# An antibody Fv against Psb28, substitution by substitution

The starting design is an antibody Fv that sits against the photosystem II reaction center protein Psb28 of *Prochlorococcus marinus*, mainly through its heavy chain (HC), with the light chain (LC) at one edge.

Target sequence: MSSSKINPAIQFYEGVDETAIPEIRLTRSKDGKTGQAIFVFQKPDALSEATTGDITGMTLIDDEGALKTREVKARFLNGEPSAIEATYTWKTESDFERFMRFAERYAKKNGLGYSSK

Starting design: VH: QVQLVQSGAEVKKPGASVKVSCKASGYDEISASYHWVRQAPGQGLEWMGRIIVFNGETKYAPRLQDRVTMTRDTSTSTVYMELSSLRSEDTAVYYCARSDVFDNRIEYWGQGTTVTVSS VL: DVVMTQSPLSLPVTLGQPASISCKSSQSLANVRGVYLLNWFQQRPGQSPRRLIYEASNRSSGVPDRFSGSGSGTDFTLKISRVEAEDVGVYYCMQNLEDPLTFGQGTRLEIK

A model of the two together, with the target as the first chain:
Amino acid sequence: MSSSKINPAIQFYEGVDETAIPEIRLTRSKDGKTGQAIFVFQKPDALSEATTGDITGMTLIDDEGALKTREVKARFLNGEPSAIEATYTWKTESDFERFMRFAERYAKKNGLGYSSK
Amino acid sequence: QVQLVQSGAEVKKPGASVKVSCKASGYDEISASYHWVRQAPGQGLEWMGRIIVFNGETKYAPRLQDRVTMTRDTSTSTVYMELSSLRSEDTAVYYCARSDVFDNRIEYWGQGTTVTVSS
Amino acid sequence: DVVMTQSPLSLPVTLGQPASISCKSSQSLANVRGVYLLNWFQQRPGQSPRRLIYEASNRSSGVPDRFSGSGSGTDFTLKISRVEAEDVGVYYCMQNLEDPLTFGQGTRLEIK
């Protein structure tokens, strides 16, 4: 599988890449051992009428595999679903480093401001 | 709500260095990027560089890269900008400003620190 | 470096009248997603800058509806539909597409 190219992606439905670009905010506990990434997707594809099925989680995909969370909830504006908020939690520094490798790859692919050089 | 509080005014002689601090109050977010922007009297805004909190990586404006150093102390939520070999043209208000690391959309600004360079 | 050029540099406006500020960039400000990475800041006398607009047309939280941004490519405009006394200050455009981040020269808005 050495030549396989897996573009970094975020999915709410298996096999369906989400095209909306989230806002991502990271926080860390005071002891530095745990932390969270909070993703907010405005008007994501996953909430469009063209999609079917229930959203039960979010998957972060890159060349190293998948990171998953079930902490996903809809946000409403004027009674209509308008956004998805998802929370990915890490519990070790190794898990944080793994998450940050995904985040860097995803940001680079999508032309975001995070840069490794 | 994030508030950025900067260190107080400084008066320096040519050839000295100055180190300005910027402390964030509120959430301690490792996804932050801090920018330094200066404004000489009666002049516009000049971006000096930025530092990424989670890994300490910096990018400096090419005009200043030989004289500017930016550091952070994550335990106190404080970032620092040091400018060396000061000249009278470095007299300015120095602002810290915060963006998210993923988009460089500067949103929050400190109150500014006046640095005066005179003999 | 991306050069940002504002006009006018001085803008006297009668209270209640509209104001329009132009910002031109030396290259397109579109990123790979087609989003224009152009920001507008307001600096009131004696204060720090405050962001009004990001991504060319998105109003920051707490910014009054009378402020709007538009434009594409290299040409951008900030409009104030009805100038109020509190709008006195200097307005800057800034690009965040490429390092170094660069600002326009500023437009001084005054009531006359």
């Amino acid at each position: 599988m050495s030549s396989s190219k897996i573009n970094p992606a975020i999915q709410f439905y298996e096999g369906v890449d989400e095209t909306a670009i989230p806002e991502i905010r990271l926080t860390r506990s005071k002891d530095g051992k745990t932390g969270q990434a909070i993703f907010v997707f405005q008007k994501p594809d996953a909430l469009s009428e063209a999609t079917t099925g229930d959203i039960t989680g979010m998957t972060l995909i890159d060349d190293e595999g998948a990171l998953k969370t079930r902490e996903v909830k809809a946000r409403f504006l004027n009674g209509e679903p308008s956004a998805i908020e998802a929370t990915y939690t890490w519990k070790t520094e190794s898990d944080f480093e793994r998450f940050m490798r995904f985040a860097e790859r995803y940001a680079k692919k999508n032309g975001l401001g995070y840069s490794s050089k | 709500q994030v508030q950025l509080v900067q260190s107080g005014a400084e008066v320096k002689k040519p050839g000295a260095s100055v180190k300005v601090s910027c402390k964030a109050s509120g959430y301690d977010e490792i996804s932050a990027s801090y920018h330094w922007v200066r404004q000489a009297p009666g002049q516009g805004l000049e971006w000096m560089g930025r530092i990424i909190v989670f890994n300490g990586e910096t990018k400096y404006a090419p005009r200043l890269q030989d004289r500017v150093t930016m550091t952070r102390d994550t335990s106190t939520s404080t970032v620092y900008m040091e400018l060396s070999s000061l000249r009278s043209e470095d007299t300015a208000v120095y602002y810290c400003a915060r963006s998210d690391v993923f988009d460089n959309r500067i949103e929050y600004w400190g109150q500014g620190t006046t640095v005066t360079v005179s003999s | 470096d991306v050069v940002m050029t504002q006009s006018p540099l001085s803008l006297p406006v009668t209270l209640g009248q509209p104001a329009s500020i132009s910002c031109k960039s030396s290259q397109s400000l579109a990123n790979v997603r087609g989003v224009y990475l152009l920001n507008w800041f307001q600096q009131r006398p004696g204060q720090s800058p405050r962001r009004l607009i990001y991504e060319a047309s998105n109003r920051s939280s707490g910014v009054p509806d009378r402020f709007s941004g538009s434009g594409s490519g290299t040409d951008f405009t900030l409009k104030i539909s009805r100038v109020e006394a509190e709008d006195v200050g200097v307005y800057y455009c800034m690009q965040n597409l490429e390092d170094p981040l660069t600002f326009g020269q500023g437009t001084r808005l005054e009531i006359k």

All structures and outcomes here come from a structural model, so they are plausible predictions that no experiment has checked. Numbering runs sequentially along each chain and follows no antibody scheme.

CDR-H1 lies along a target strand, where HC Glu29 pairs with Arg25 and HC Ile30 and Ser31 meet Leu26. In CDR-H2, HC Phe54 rests on the target's helical Phe96 and Met100. CDR-H3 meets the target loop carrying Gly113 and Tyr114, while CDR-L1 reaches target Ile21 and Asn110. Each mutant is built on, and compared with, the best design so far, called the incumbent.

## Across the binding loops

The first mutant combines HC Asp28→Tyr, Ser31→Met, Ile52→Tyr and Val101→Leu. HC Asp28 grazes target Thr27 and Arg28, HC Ser31 hydrogen-bonds to the target's Leu26 backbone, and the other two lean on target Tyr114. It ranks worse and is dropped. Its pose is uncertain; a lost hydrogen bond or crowding could be responsible, but no single substitution can be blamed.

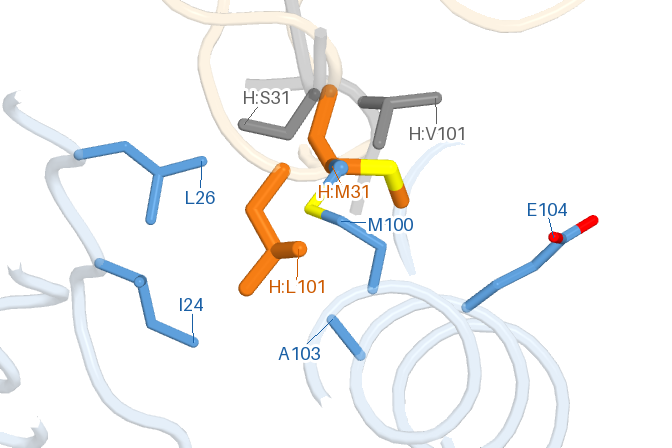
HC Ser31→Met and Val101→Leu near target Ile24, Leu26 and Met100, with the old binder overlaid on the new pose, old side chains gray, new ones orange and target residues blue. Each close-up shows one of several predicted models, with close polar atoms joined by dashes; the text follows the consensus of the predictions, so the two can differ.

Next come HC Glu29→Asp, Val101→Met and Asn104→Leu, with LC Arg33→Asn. The old HC residues respectively pair with target Arg25, rest on Tyr114 and brush Gly113, while LC Arg33 contacts target Ile21 and the Asn110 backbone. The ranking hardly moves, so the starting design stays. Without a reliable pose, neutral changes cannot be told from ones that cancel.

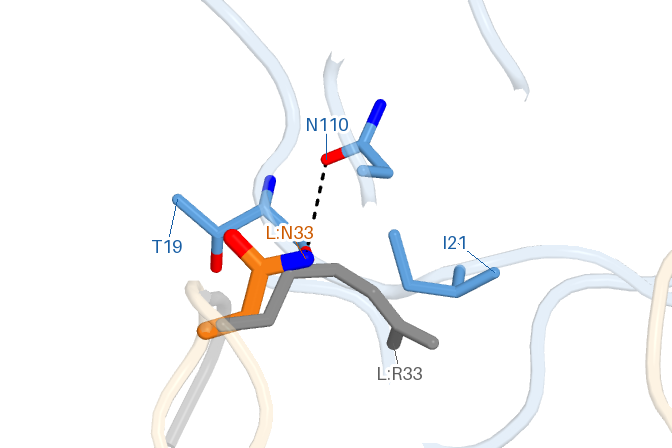
LC Arg33→Asn near target Thr19, Ile21 and Asn110, with the old binder overlaid on the new pose.

## The tip of CDR-H3

HC Phe102→Ile replaces a residue that lies against target Ile24 and Ala103 and shares a backbone hydrogen bond with Gly113. This mutant probably ranks worse, and phenylalanine stays. The model cannot place it confidently, but a smaller, branched side chain may fail to cover the nonpolar surface under the ring.

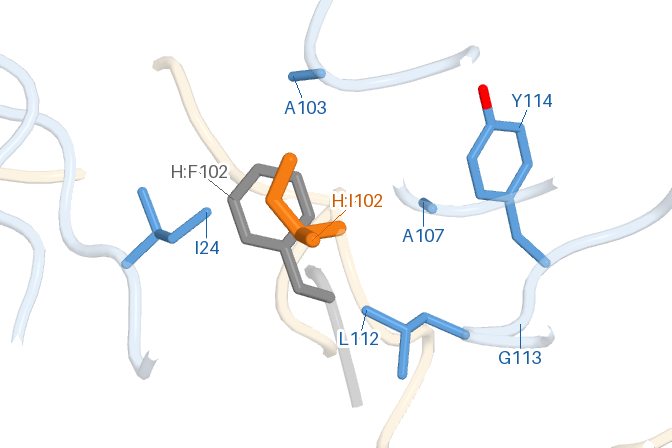
HC Phe102→Ile among target Ile24, Ala103, Gly113 and Tyr114.

HC Val101→Met changes the neighboring residue, which touches target Tyr114. It ranks better and becomes the incumbent. Methionine keeps that contact and reaches target Met100, while HC Asn104 gains a hydrogen bond to the target's Gly113 backbone. Valine branches right beside the backbone, and a longer, more flexible side chain likely fits this surface more easily.

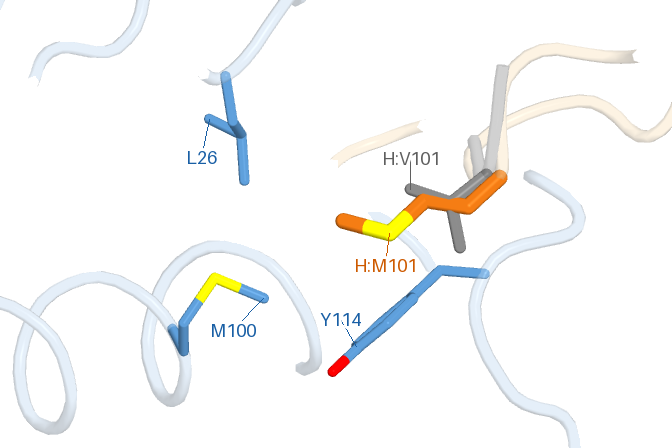
HC Val101→Met beside target Leu26, Met100 and Tyr114.

## CDR-H1 and the target strand

HC Ile30→Leu moves a methyl branch in a residue that contacts target Leu26, Arg28 and Phe96 and bonds backbone to backbone with Leu26. The mutant ranks far worse and is discarded. No dependable pose emerges, so contacts cannot explain the size of the drop.

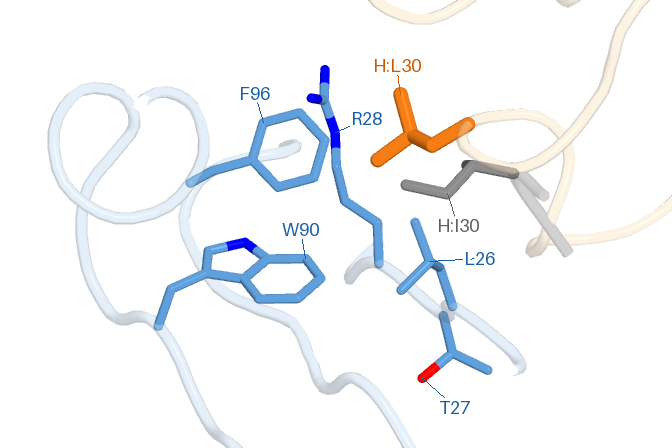
HC Ile30→Leu among target Leu26, Arg28, Trp90 and Phe96.

Another mutant joins HC Ile30→Leu to HC Asp103→Asn, HC Asn104→Asp and LC Leu101→Trp. HC Ile30 sits as just described, HC Asp103 skims target Gly113, HC Asn104 bonds to that glycine's backbone, and LC Leu101 has no lasting target contact. Together they rank better, and all four are carried forward.

HC Leu30 keeps the backbone bond and lies along target Leu26, Thr27 and Arg28. HC Asn103 still skims target Gly113, HC Asp104 rests against it, and LC Trp101 finds no steady partner. Leucine's effect evidently depends on its surroundings, perhaps through the shape of CDR-H3, but the gain belongs to the group.

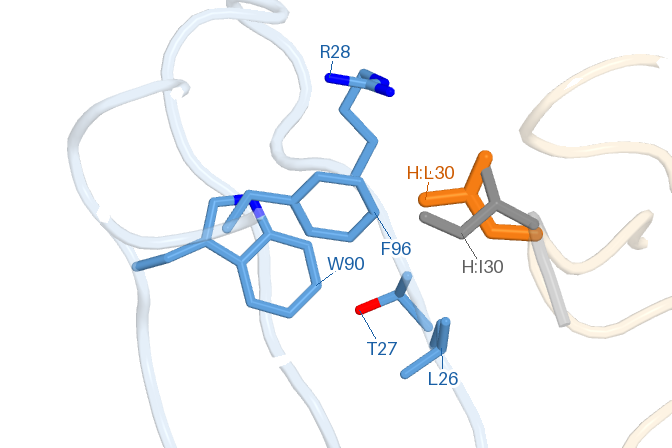
HC Ile30→Leu in the combined mutant, with target Leu26, Thr27, Arg28, Trp90 and Phe96.

## CDR-H2 between loop and helix

HC Ile52→Leu alters a residue that, in this incumbent, no longer touches the target steadily. The result ranks better and takes over. Leucine settles against target Tyr114, suggesting that branching farther from the backbone puts its methyl groups within reach of the ring.

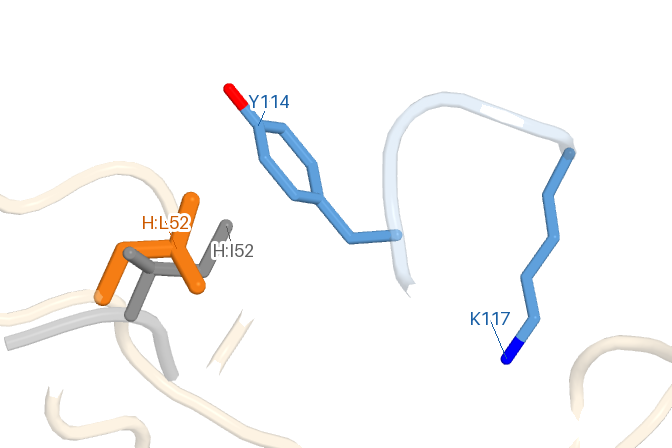
HC Ile52→Leu near target Tyr114 and Lys117.

HC Phe54→Trp enlarges the ring resting on target Phe96 and Met100. This ranks worse, so phenylalanine remains. Tryptophan keeps both partners, and HC Asp28 gains contacts with target Thr27 and Arg28. However, target Arg25 loses its salt bridge to HC Glu29 and now lies near the like-charged HC Arg98. The bulkier ring may shift the binder into a less favorable position.

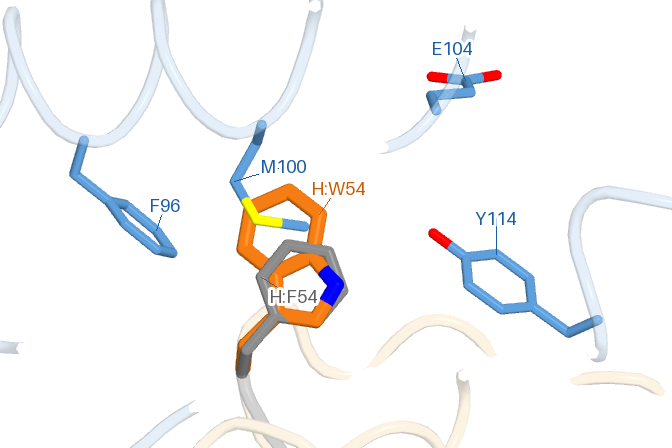
HC Phe54→Trp beside target Phe96, Met100, Glu104 and Tyr114.

## Around target Arg25 and Tyr114

HC Glu29→Asp shortens the acid paired with target Arg25. It ranks about the same and is not adopted. Aspartate touches the arginine without a salt bridge. Elsewhere, HC Phe54 meets target Tyr114, HC Asn103 hydrogen-bonds to target Glu23, and LC Glu98 pairs with target Lys117, which may offset the loss.

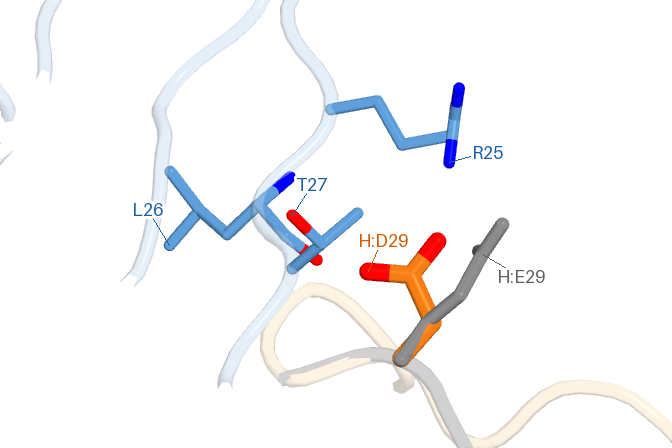
HC Glu29→Asp near target Arg25, Leu26 and Thr27.

HC Asp104→Phe puts an aromatic ring where an acid lies against target Gly113. The mutant ranks level with the incumbent, which stays. Phenylalanine meets the same glycine, some contacts form elsewhere, and HC Leu30 loses target Trp90. Such different side chains faring alike suggests that this position demands no particular chemistry.

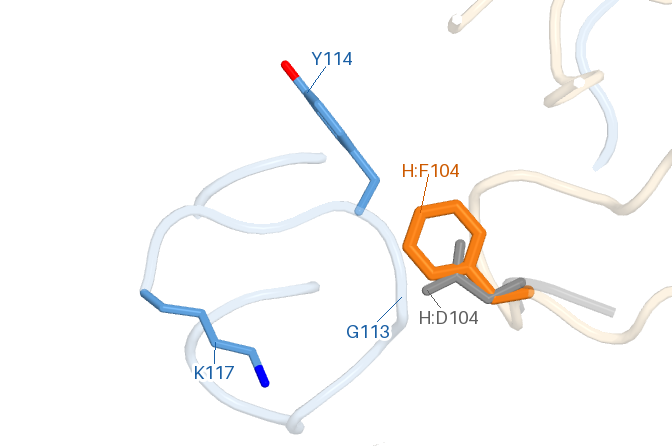
HC Asp104→Phe beside target Gly113, Tyr114 and Lys117.

HC Met101→Leu changes a residue that now holds target Tyr114 through both packing and a backbone hydrogen bond. Little separates the two in rank, and methionine is retained. Leucine preserves both interactions, though other contacts come and go, with HC Glu29's salt bridge among the losses. Either side chain seems long enough for this spot.

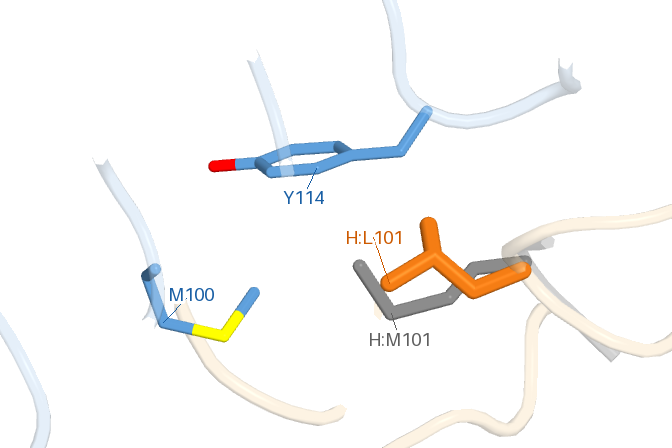
HC Met101→Leu near target Met100 and Tyr114.

HC Asp100→Asn removes the charge from a residue in glancing contact with target Ile24 and Arg25. The mutant ranks better, making it the incumbent. Asparagine hydrogen-bonds to the target's Ile24 backbone. Its amide can donate to a carbonyl, as a charged aspartate cannot, which likely explains the gain. Less repulsion from target Glu23 may also help.

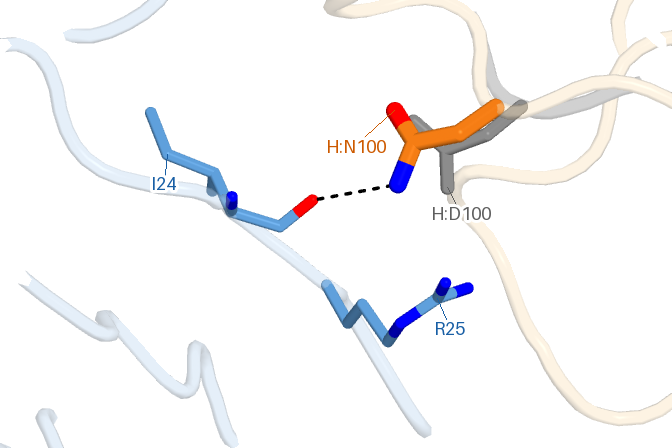
HC Asp100→Asn beside target Ile24 and Arg25.

## The CDR-L1 and CDR-H1 flanks

LC Arg33→Thr shortens a residue that touches target Ile21 and Asn110 and bonds to the latter's backbone. The ranking is essentially unchanged, and arginine stays. Threonine keeps only the packing against target Asn110. New salt bridges, from HC Asp104 to target Lys117 and from HC Arg105 to target Glu23, may compensate.

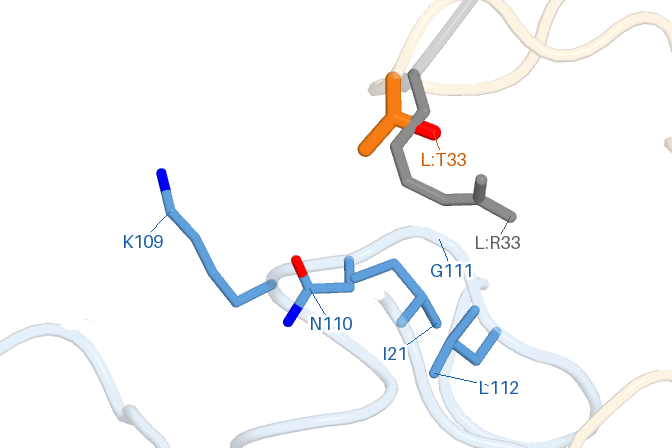
LC Arg33→Thr near target Ile21, Lys109, Asn110 and Gly111.

HC Glu29→Asp, Leu30→Ile, Val53→Ile and Ser99→Ala arrive together. HC Glu29 pairs with target Arg25, HC Leu30 spans target Leu26 to Arg28 plus Trp90 and Phe96, and the others lack steady contacts. This combination ranks on a par with the incumbent and is set aside. Aspartate makes the salt bridge this time, while isoleucine keeps the backbone bond but loses target Trp90. HC Tyr27 gains a hydrogen bond to target Thr27, and HC Glu57 pairs with target Lys117. These conservative changes apparently preserve most of the fit.

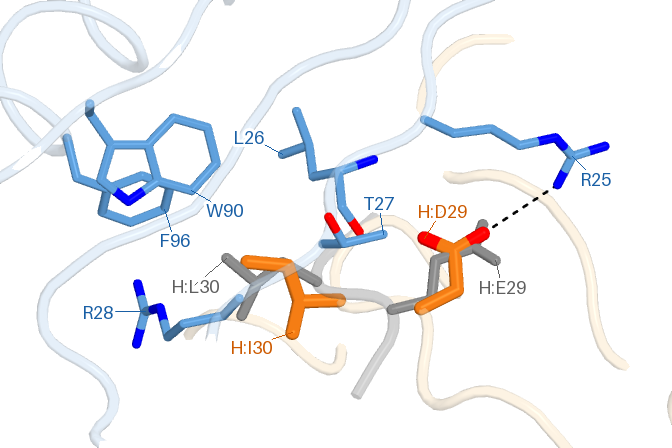
HC Leu30→Ile and Glu29→Asp among target Arg25, Leu26, Arg28, Trp90 and Phe96.

HC Asp28→Tyr replaces a residue with no stable target contact. It ranks about the same, leaving the incumbent in place. Tyrosine also finds no steady partner, which likely explains the indifference. Salt bridges appear at target Glu23 and Lys117, while HC Leu30 loses target Arg28 and HC Phe102 loses its backbone bond to target Gly113.

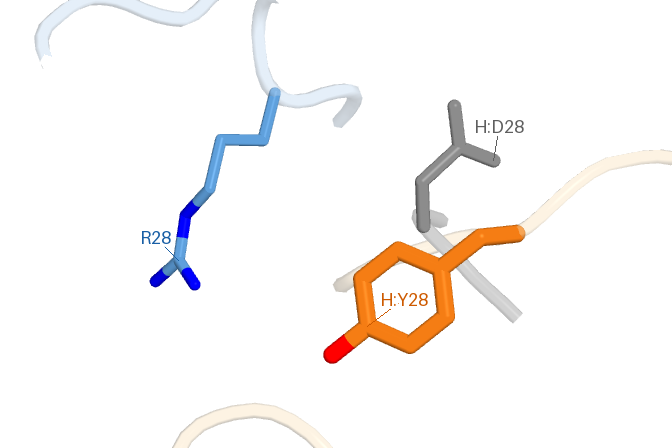
HC Asp28→Tyr near target Arg28.

## The whole interface

The best design overall carries HC Ile30→Leu, Ile52→Leu, Asp100→Asn, Val101→Met, Asp103→Asn and Asn104→Asp, plus LC Leu101→Trp. It ranks far better than the start, and its interface is predicted with confidence.

Final design: VH: QVQLVQSGAEVKKPGASVKVSCKASGYDELSASYHWVRQAPGQGLEWMGRILVFNGETKYAPRLQDRVTMTRDTSTSTVYMELSSLRSEDTAVYYCARSNMFNDRIEYWGQGTTVTVSS VL: DVVMTQSPLSLPVTLGQPASISCKSSQSLANVRGVYLLNWFQQRPGQSPRRLIYEASNRSSGVPDRFSGSGSGTDFTLKISRVEAEDVGVYYCMQNLEDPWTFGQGTRLEIK

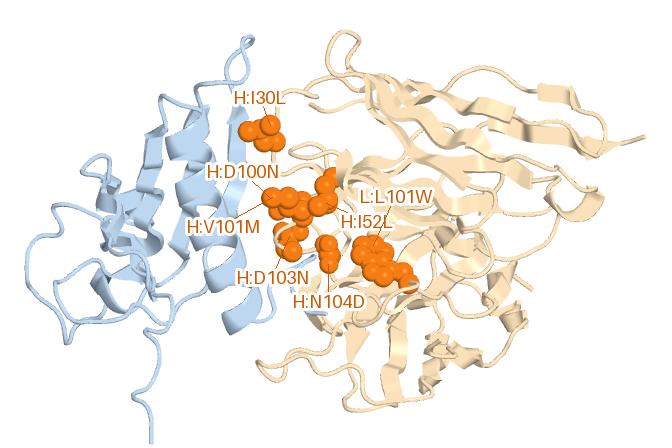
The final complex, with the target pale blue, the binder pale orange and side chains that differ from the start as orange spheres.

The predictions favor a binder that combines nonpolar packing with hydrogen bonds to the target's backbone. The packing comes from phenylalanine at HC 102 over target Ile24, Leu26 and Ala103, phenylalanine at HC 54 on the helix, and leucine at HC 52 with methionine or leucine at HC 101 around target Tyr114. HC 100 favors a neutral amide facing target Ile24. HC Leu30 and Ser31 bond to the same strand, while the backbone of HC 101 and 102 pairs with the target loop.

HC 30 takes a branched aliphatic side chain, with the choice depending on context, and either acid serves at HC 29 opposite target Arg25. HC 28, HC 104 and LC 33 appear tolerant. The predictions disfavor tryptophan at HC 54, a charged aspartate at HC 100, valine at HC 101 and probably isoleucine at HC 102, as well as leucine at HC 30 introduced without its accompanying substitutions.